# Reshaping a minibinder against elongation factor P

The target was elongation factor P from *Acinetobacter baylyi*.

Target sequence: MPVMASYSTNEFKQGLKVMLDGNPCSIMENEYVKPGKGQAFNRVKLRNLKTGKVLEKTFKSGDSLEAADIVEVEMDYLYNDGELWNFMDPVTFEQIAADKVAMGDAAKWLKDDSNEKCSIMLFNGVPLNVSAPNFVVLKIVETDPGVRGDTSGGGGKPAKLETGAVVRVPLFVQQEDSVRVDTRTGEYLERA

Starting binder: MSEEEKEEAAKAFRAALLNIYKEASKIIRKYVGDKEARKELREAIRKLMQAIMKIFEEELEKQ

Structure prediction before any mutation:
């Protein structure tokens, strides 16, 4: 028996997934206000999970919002077919596909037919957001062998990875080296 | 078999099937150039894995 089809304002807390104006949202903040006179209300900040935009709404205390069908799952990345990134559930072997919008920044870190496990946020069973593993090891396919020593400013050089992503690496790193990258920041960590 | 043992066996079998898929997919990527053929081969393997897993789970329920 489903217990929660909707949430009232006293149940609003950070992380709760609700529907607002047809969009899945995550509650960020919930401020209850009871004036000396007048009706109590809640000032609520929400993040629209489709757009990433933060909005603020005021609700009368006791108002309710329907629960959003948001499920976060871990799935294995399979391949990109030219338009969509395909994932498989490691338990059921069902395949789902994420489009470029859902993939966002994760697309540049994933090598086809790897063992990369990704976290996927599903809205009504459709991928809304894909997170790459925090760390990946990828091969450099192109980078400069050296730099002129007369340039002021930062160290490092750009390196193109086998997935097409570009990261900055120390000057001693060469083409064909494998590197570990923090996918959350896009930063080189070490040669692997 | 206890329910815990059944769950452990099922988990182990899924891991084995997944590994077979990953190895087969590497070979498909290496030797099969046609994108549609790759898709068909991968789908066929995935459907086979689902059928095998169903049989395995049904046999476990008999234990």
């Amino acid at each position: 028996m489903p217990v929660m089809a909707s949430y009232s304002t006293n149940e609003f807390k950070q992380g709760l997934k609700v529907m607002l104006d047809g969009n899945p949202c995550s509650i960020m903040e919930n401020e209850y206000v009871k004036p000396g006179k007048g009706q109590a209300f809640n000032r609520v900040k929400l993040r629209n999970l489709k757009t990433g935009k933060v909005l603020e709404k005021t609700f009368k205390s006791g108002d309710s919002l329907e629960a959003a069908d948001i499920v976060e799952v871990e799935m294995d990345y399979l391949y990109n077919d030219g338009e969509l990134w395909n994932f498989m559930d490691p338990v059921t072997f069902e395949q789902i596909a994420a489009d470029k919008v859902a993939m966002g920044d994760a697309a540049k870190w994933l090598k086809d037919d790897s063992n990369e496990k990704c976290s996927i946020m599903l809205f009504n069973g459709v991928p809304l957001n894909v997170s790459a593993p925090n760390f990946v090891v990828l091969k450099i396919v192109e980078t400069d062998p050296g730099v002129r020593g007369d340039t002021s400013g930062g160290g490092g050089k750009p390196a193109k990875l086998e997935t097409g992503a570009v990261v900055r690496v120390p000057l001693f790193v060469q083409q064909e080296d494998s590197v570990r990258v923090d996918t959350r920041t896009g930063e080189y960590l070490e040669r692997a | 078999m206890s329910e815990e043992e059944k769950e452990e066996a099922a988990k182990a079998f899924r891991a084995a099937l997944l590994n077979i898929y990953k190895e087969a997919s590497k070979i498909i990527r290496k030797y099969v150039g046609d994108k549609e053929a790759r898709k068909e081969l991968r789908e066929a393997i995935r459907k086979l894995m689902q059928a095998i897993m169903k049989i395995f789970e049904e046999e476990l329920e008999k234990q």

Every structure and binding outcome here is a prediction from a computed model of the interface, not a measurement.

## The start of helix 2

In round 1, a binder carrying K35P+R38Q was predicted to keep about the same affinity, so the starting design remained the baseline. The binder's Lys35 had only grazed the target's Asp81, and Pro35 made no lasting contact. Neither arginine nor glutamine at position 38 engaged the target, so there was probably little to lose.

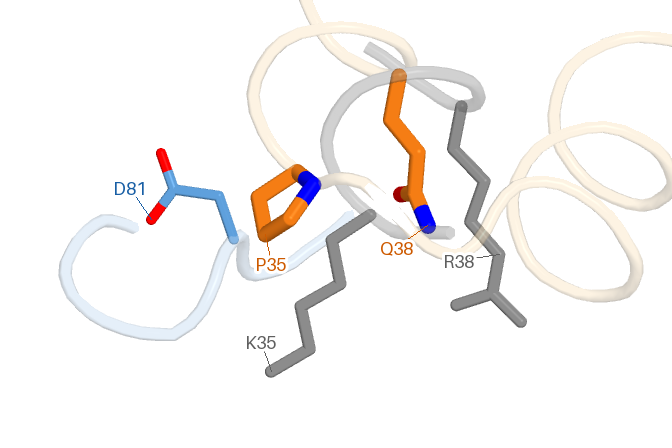
K35P+R38Q near the target's Asp81, with old side chains in gray, new ones in orange and target residues in blue. In every panel, a dashed line is a polar contact in that particular model; a bond that most other predictions lack is treated as absent in the text.

## Along helix 1

The binder bearing L18K+R29K+K39P performed like the baseline in the round 2 prediction and was set aside. Lys18 kept leucine's packing against the target's Pro90 and Phe93, as lysine's long hydrocarbon stem allows, while reaching target Met88 and forming a salt bridge with target Asp76. Lys29 paired with the target's Asp112 in place of Asp113, and position 39 stayed marginal. The binder's Tyr21 and Arg46 lost some packing, which may have offset the gains.

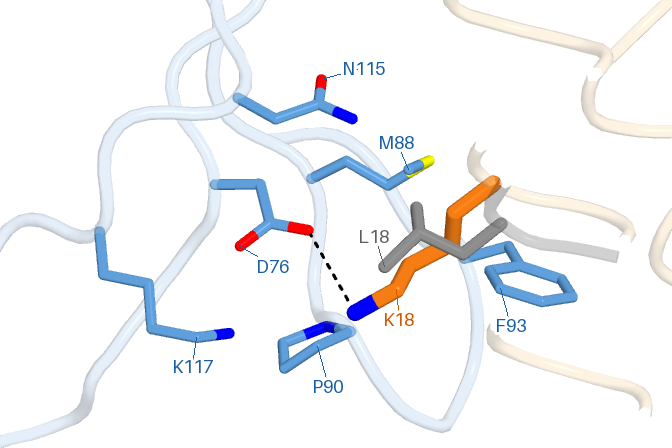
L18K with the target's Asp76, Met88, Pro90 and Phe93.

In round 3, the Y21Q+R29K+L48G mutant looked like an improvement in the model and became the baseline. The binder's Tyr21 had rested on the target's Leu78 and Met88. The slimmer Gln21 kept the latter contact and hydrogen-bonded to target Asn115, a natural partner for its amide. Lys29 again paired with target Asp112, while position 48 on helix 2 stayed out of contact. The new hydrogen bond may have helped, but no substitution was tested alone.

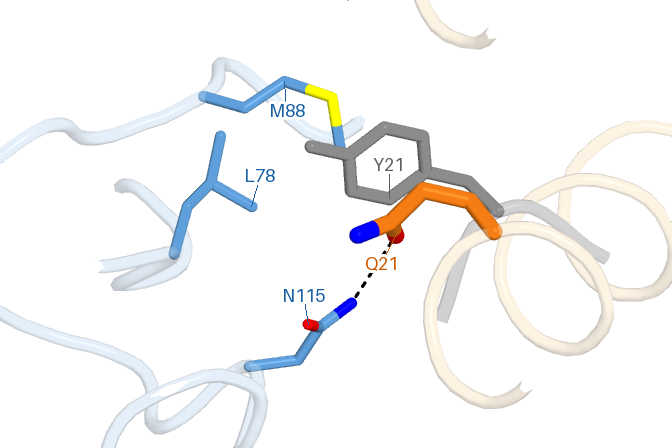
Y21Q with the target's Leu78, Met88 and Asn115.

## Around the target's Phe93 and Tyr79

The thing to know about L18F+K22M+R46A, in round 4, is that it greatly weakened the predicted interaction. No reliable bound arrangement emerged. The binder's Leu18 had lain against the target's Pro90 and Phe93, and Lys22 against target Ser114 and Asn115. Arg46, on helix 2, had spanned the target's Met88, Phe93 and Gln95, hydrogen-bonding to the last two. Alanine can supply neither that reach nor those bonds, a plausible part of the loss.

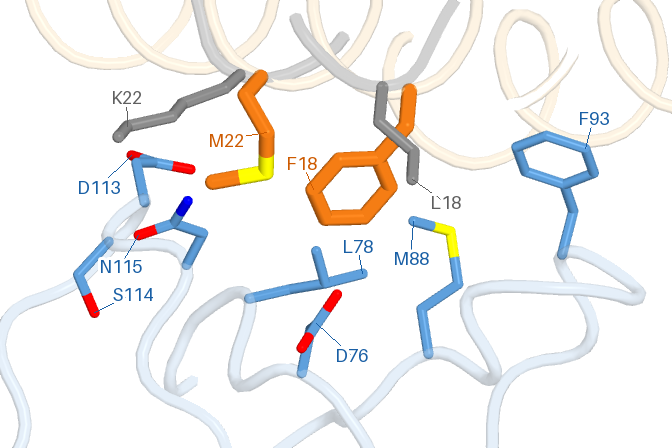
L18F+K22M with the target's Met88, Phe93, Ser114 and Asn115.

In round 5, K26H+R42K+M49Y probably impaired binding, judging by the model, and the binder docked differently. Its Arg42 had rested on the target's Tyr79 and formed a salt bridge with target Asp113, whereas Lys42 paired with target Asp81 and Glu83. Position 49 moved from the target's Phe93 to its Met88 and Gln95, and position 26 lost a faint contact. Keeping a positive charge at 42 did not preserve the arrangement in this combination.

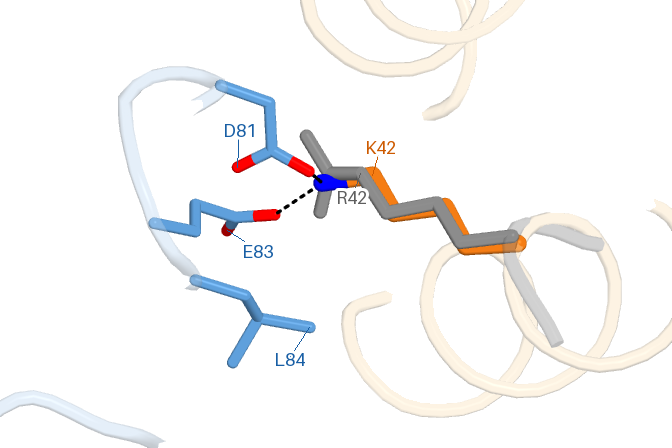
R42K with the target's Asp81, Glu83 and Leu84, the old binder overlaid on the new pose.

With R14S+K29L+R46I in round 6, affinity was expected to fall sharply. The binder's Ser14 lost arginine's hold on the target's Val91 and Phe93, uncharged Leu29 gave up the salt bridge to target Asp112, and Ile46 merely brushed target Gln95. The binder also shifted. Each substitution removed a long, positive side chain, which likely suited this acidic surface better than its replacement.

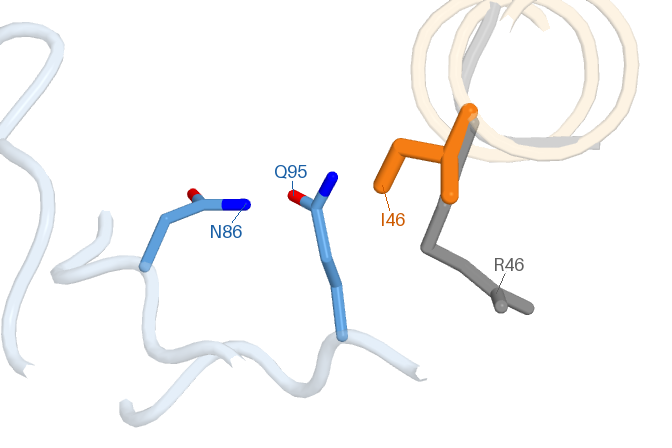
R46I with the target's Asn86 and Gln95, the old binder overlaid on the new pose.

The binder bearing L17Y+L18I+R42I fell far short of the baseline in the round 7 prediction. Its Leu17 and Leu18 had both touched the target's Phe93, and isoleucine at 42 could not form arginine's salt bridge. Crowding near the aromatic ring or the lost charge may have mattered, but the model gave no dependable placement from which to judge.

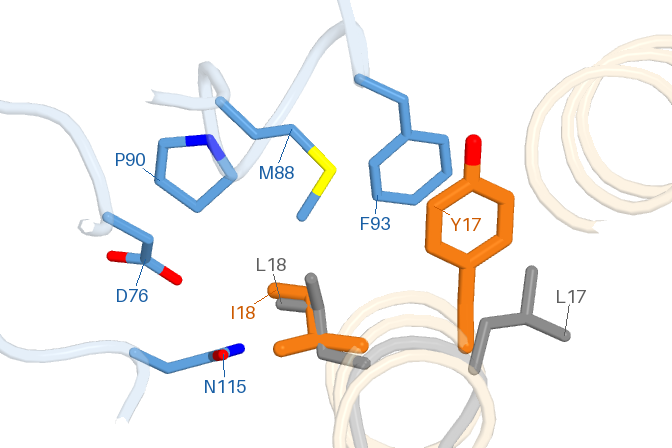
L17Y+L18I overlaid on the earlier pose, with the target's Met88, Pro90 and Phe93.

In round 8, the L18I+K26Q+M49F mutant looked like a large step backward in predicted binding. The binder's Ile18 and Phe49 kept their predecessors' packing partners, and Gln26 gained a hydrogen bond to the backbone of target Asp113. However, the binder's Ser25 lost its hydrogen bond to that aspartate, and Lys29 its salt bridge. These changes did not clearly explain so large a drop.

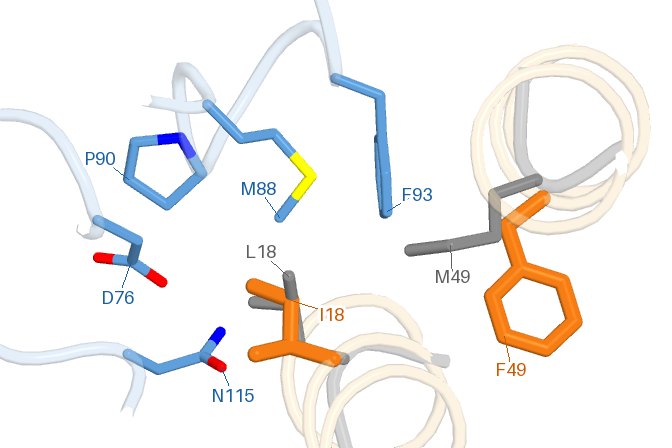
L18I+M49F with the target's Met88, Pro90 and Phe93.

## The target's acidic loops

The point about S25G+E43D, in round 9, is that it strengthened the computed interaction, and both substitutions joined the baseline. On helix 1, Gly25 gave up serine's hydrogen bond and packing with the target's Asp113. On helix 2, Asp43 only skimmed target Gln95, as glutamate had. Elsewhere, the binder's Lys35 now settled against target Asp81 and hydrogen-bonded to its backbone. The smaller side chains may have let the helices seat differently, though their own contacts did not explain the gain.

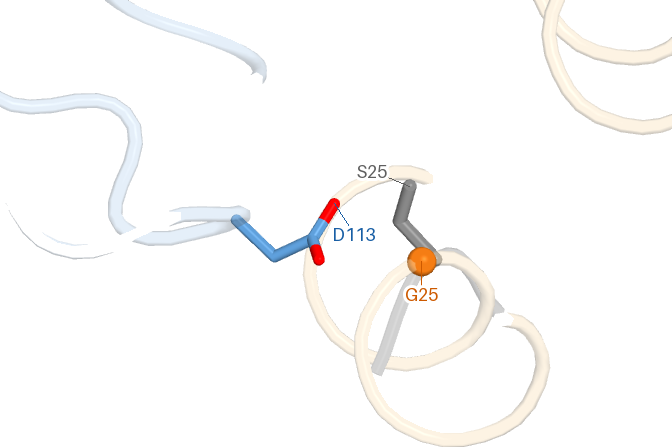
S25G beside the target's Asp113.

In round 10, L18N+K22Y+R42V probably impaired binding severely, according to the prediction, and left no trustworthy pose. Polar asparagine replaced a leucine that had covered the target's Pro90 and Phe93. A bulky tyrosine replaced the lysine lying along the target's loop from Asp113 to Asn115, and valine removed the charge at 42. Any of these could have contributed.

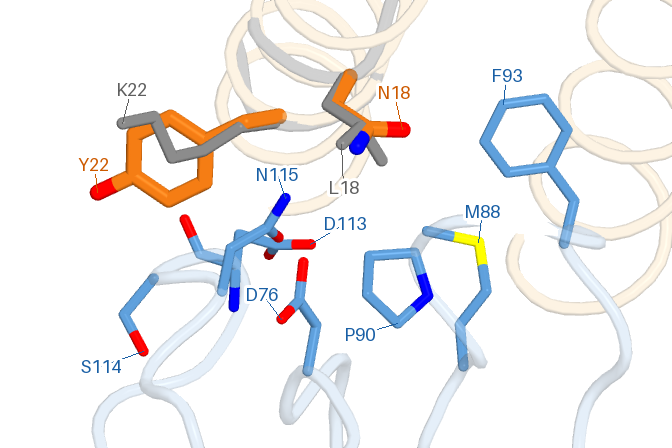
L18N+K22Y overlaid on the earlier pose, with the target's Pro90, Phe93, Asp113 and Asn115.

For a binder carrying K26I+K35Y+R42K, in round 11, modelled affinity dropped steeply. None of the new side chains held a steady contact. Position 35 lost the target's Asp81, position 42 lost the target's Tyr79 and Asp113, and the binder's Lys22 and Lys29 also shed contacts. Lysine again failed to reproduce arginine's role, perhaps because it lacks the flat guanidinium group that can lie on a ring while pairing with a carboxylate.

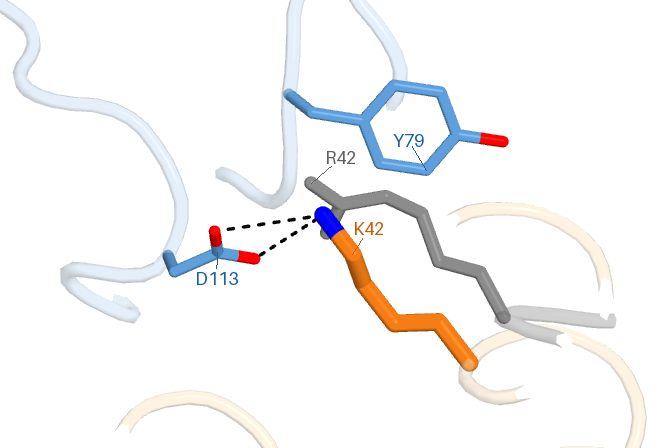
R42K with the target's Tyr79 and Asp113.

The binder bearing L18I+G25V+D43S underperformed the baseline in the round 12 model and adopted another pose. Position 18 left the target's Pro90 and Phe93 for its Tyr79, Val25 met target Asp81, and Ser43 made no lasting contact. Branched valine may have fitted poorly where serine and glycine had been accommodated, though L18I was also a suspect.

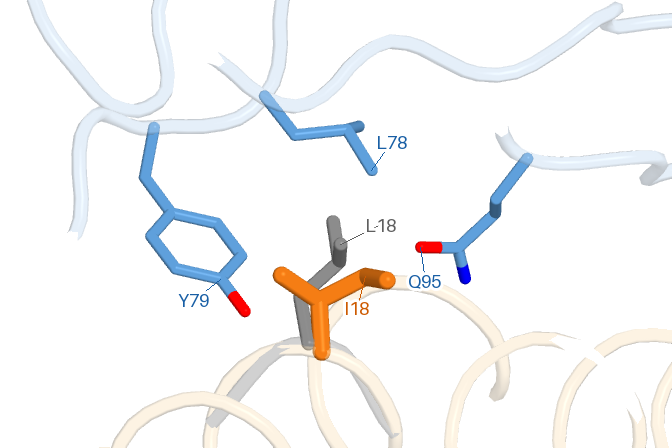
L18I with the target's Leu78, Tyr79 and Gln95, the old binder overlaid on the new pose.

In round 13, the K35R+R42I mutant looked like a major setback in predicted binding. The binder's Arg35 kept the charge but lost lysine's hydrogen bond to the backbone of target Asp81. Ile42 nestled against the target's Leu78 and Tyr79, yet the salt bridge to target Asp113 vanished, as did that between binder Lys29 and target Asp112. Hydrophobic packing apparently could not replace these polar links.

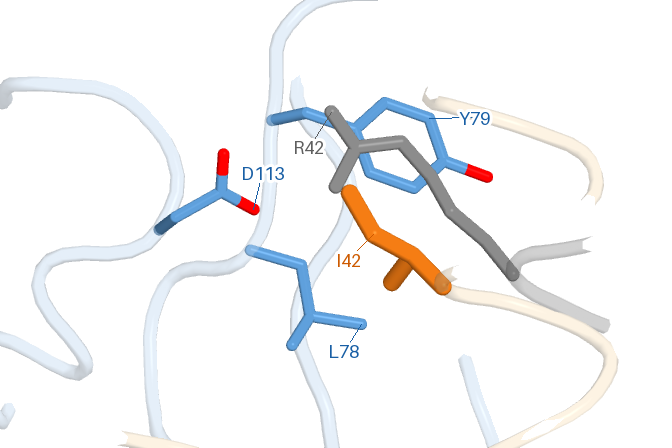
R42I with the target's Leu78, Tyr79 and Asp113.

## Along helix 2

What mattered about K35V+M49Q+Q50S, in round 14, was that it greatly weakened the modelled interaction. The binder repositioned, with Val35 out of contact and Gln49 lacking methionine's packing on the target's Phe93. The binder's Gln50 had touched that ring while hydrogen-bonding to the target's Thr92 backbone and Glu94. Ser50 bonded only to the backbone of target Phe93, and was perhaps too short to span the same site.

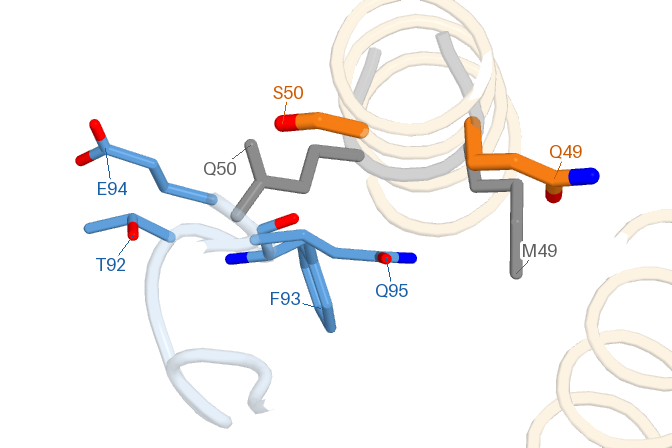
M49Q+Q50S with the target's Thr92 through Gln95, the old binder overlaid on the new pose.

In round 15, Q21H+Q50Y probably reduced binding, by the model's estimate. His21 leaned on the target's Leu78 but lost glutamine's hydrogen bond to target Asn115, which bonded to the backbone of binder Leu18 instead. Tyr50 scarcely reached the target's Thr92 and Phe93. Flexible amides seemed to suit these sites better than rings, although the two effects could not be separated.

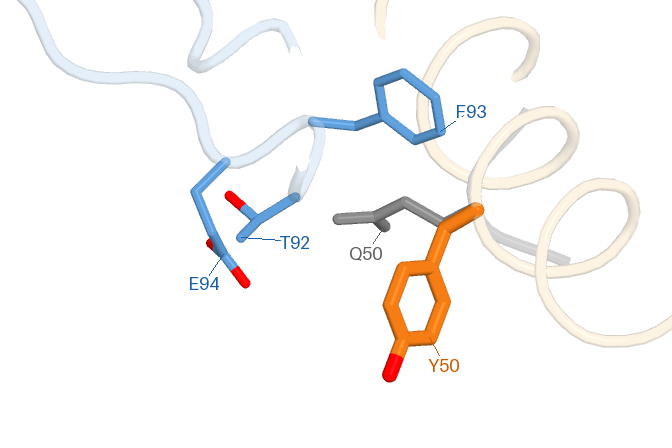
Q50Y with the target's Thr92, Phe93 and Glu94.

With K35Y+R42V in round 16, affinity was predicted to fall far below the baseline, and the binder could not be placed with confidence. Its Lys35 and Arg42 had tied helix 2 to the target's Asp81 and Asp113. Removing both positive side chains plausibly released it from both acidic loops.

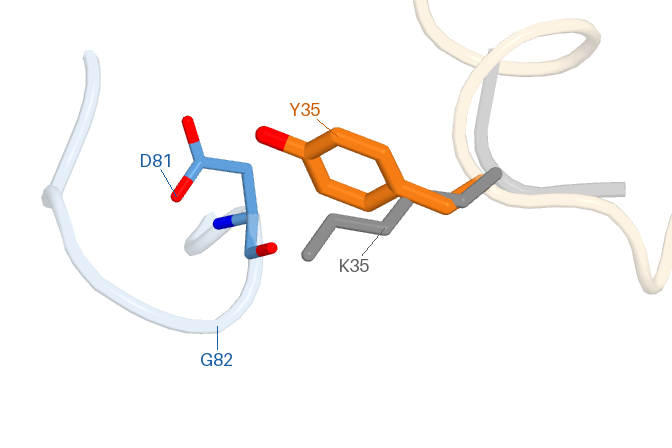
K35Y overlaid on the earlier pose, with the target's Asp81 and Gly82.

## The whole interface

The best design came from round 9 and carried Y21Q+S25G+R29K+E43D+L48G. Its predicted binding was far better than that of the starting design, and its interface was modelled with confidence.

Final binder: MSEEEKEEAAKAFRAALLNIQKEAGKIIKKYVGDKEARKELRDAIRKGMQAIMKIFEEELEKQ

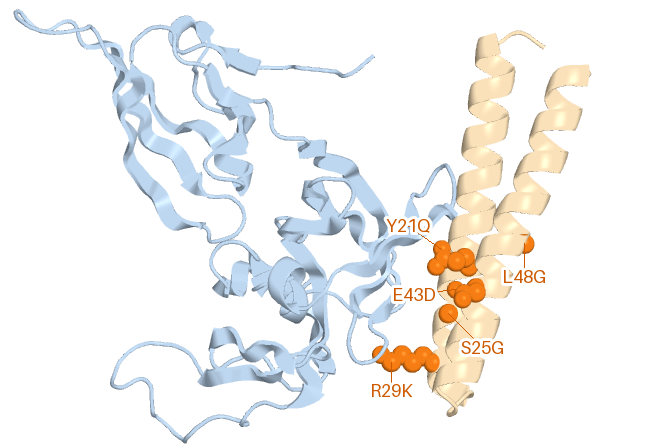
The final complex, with the target in pale blue, the binder in pale orange and side chains changed from the start as orange spheres.

The predictions favored surrounding the target's Phe93 with the binder's nonpolar Leu18, Met49 and Met53, together with the long side chains of Arg14, Arg46 and Gln50, the last two also supplying hydrogen bonds. Toward the target's loops, they favored arginine at binder position 42, lysines at 22, 29 and 35, glutamine at 21 and a very small residue at 25.

They argued against replacing the binder's Arg42 or Arg46, putting isoleucine at 18, or placing aromatic rings at 49 or 50. Every variant with one of these changes fared worse, though always alongside other substitutions, so each warning remains an inference.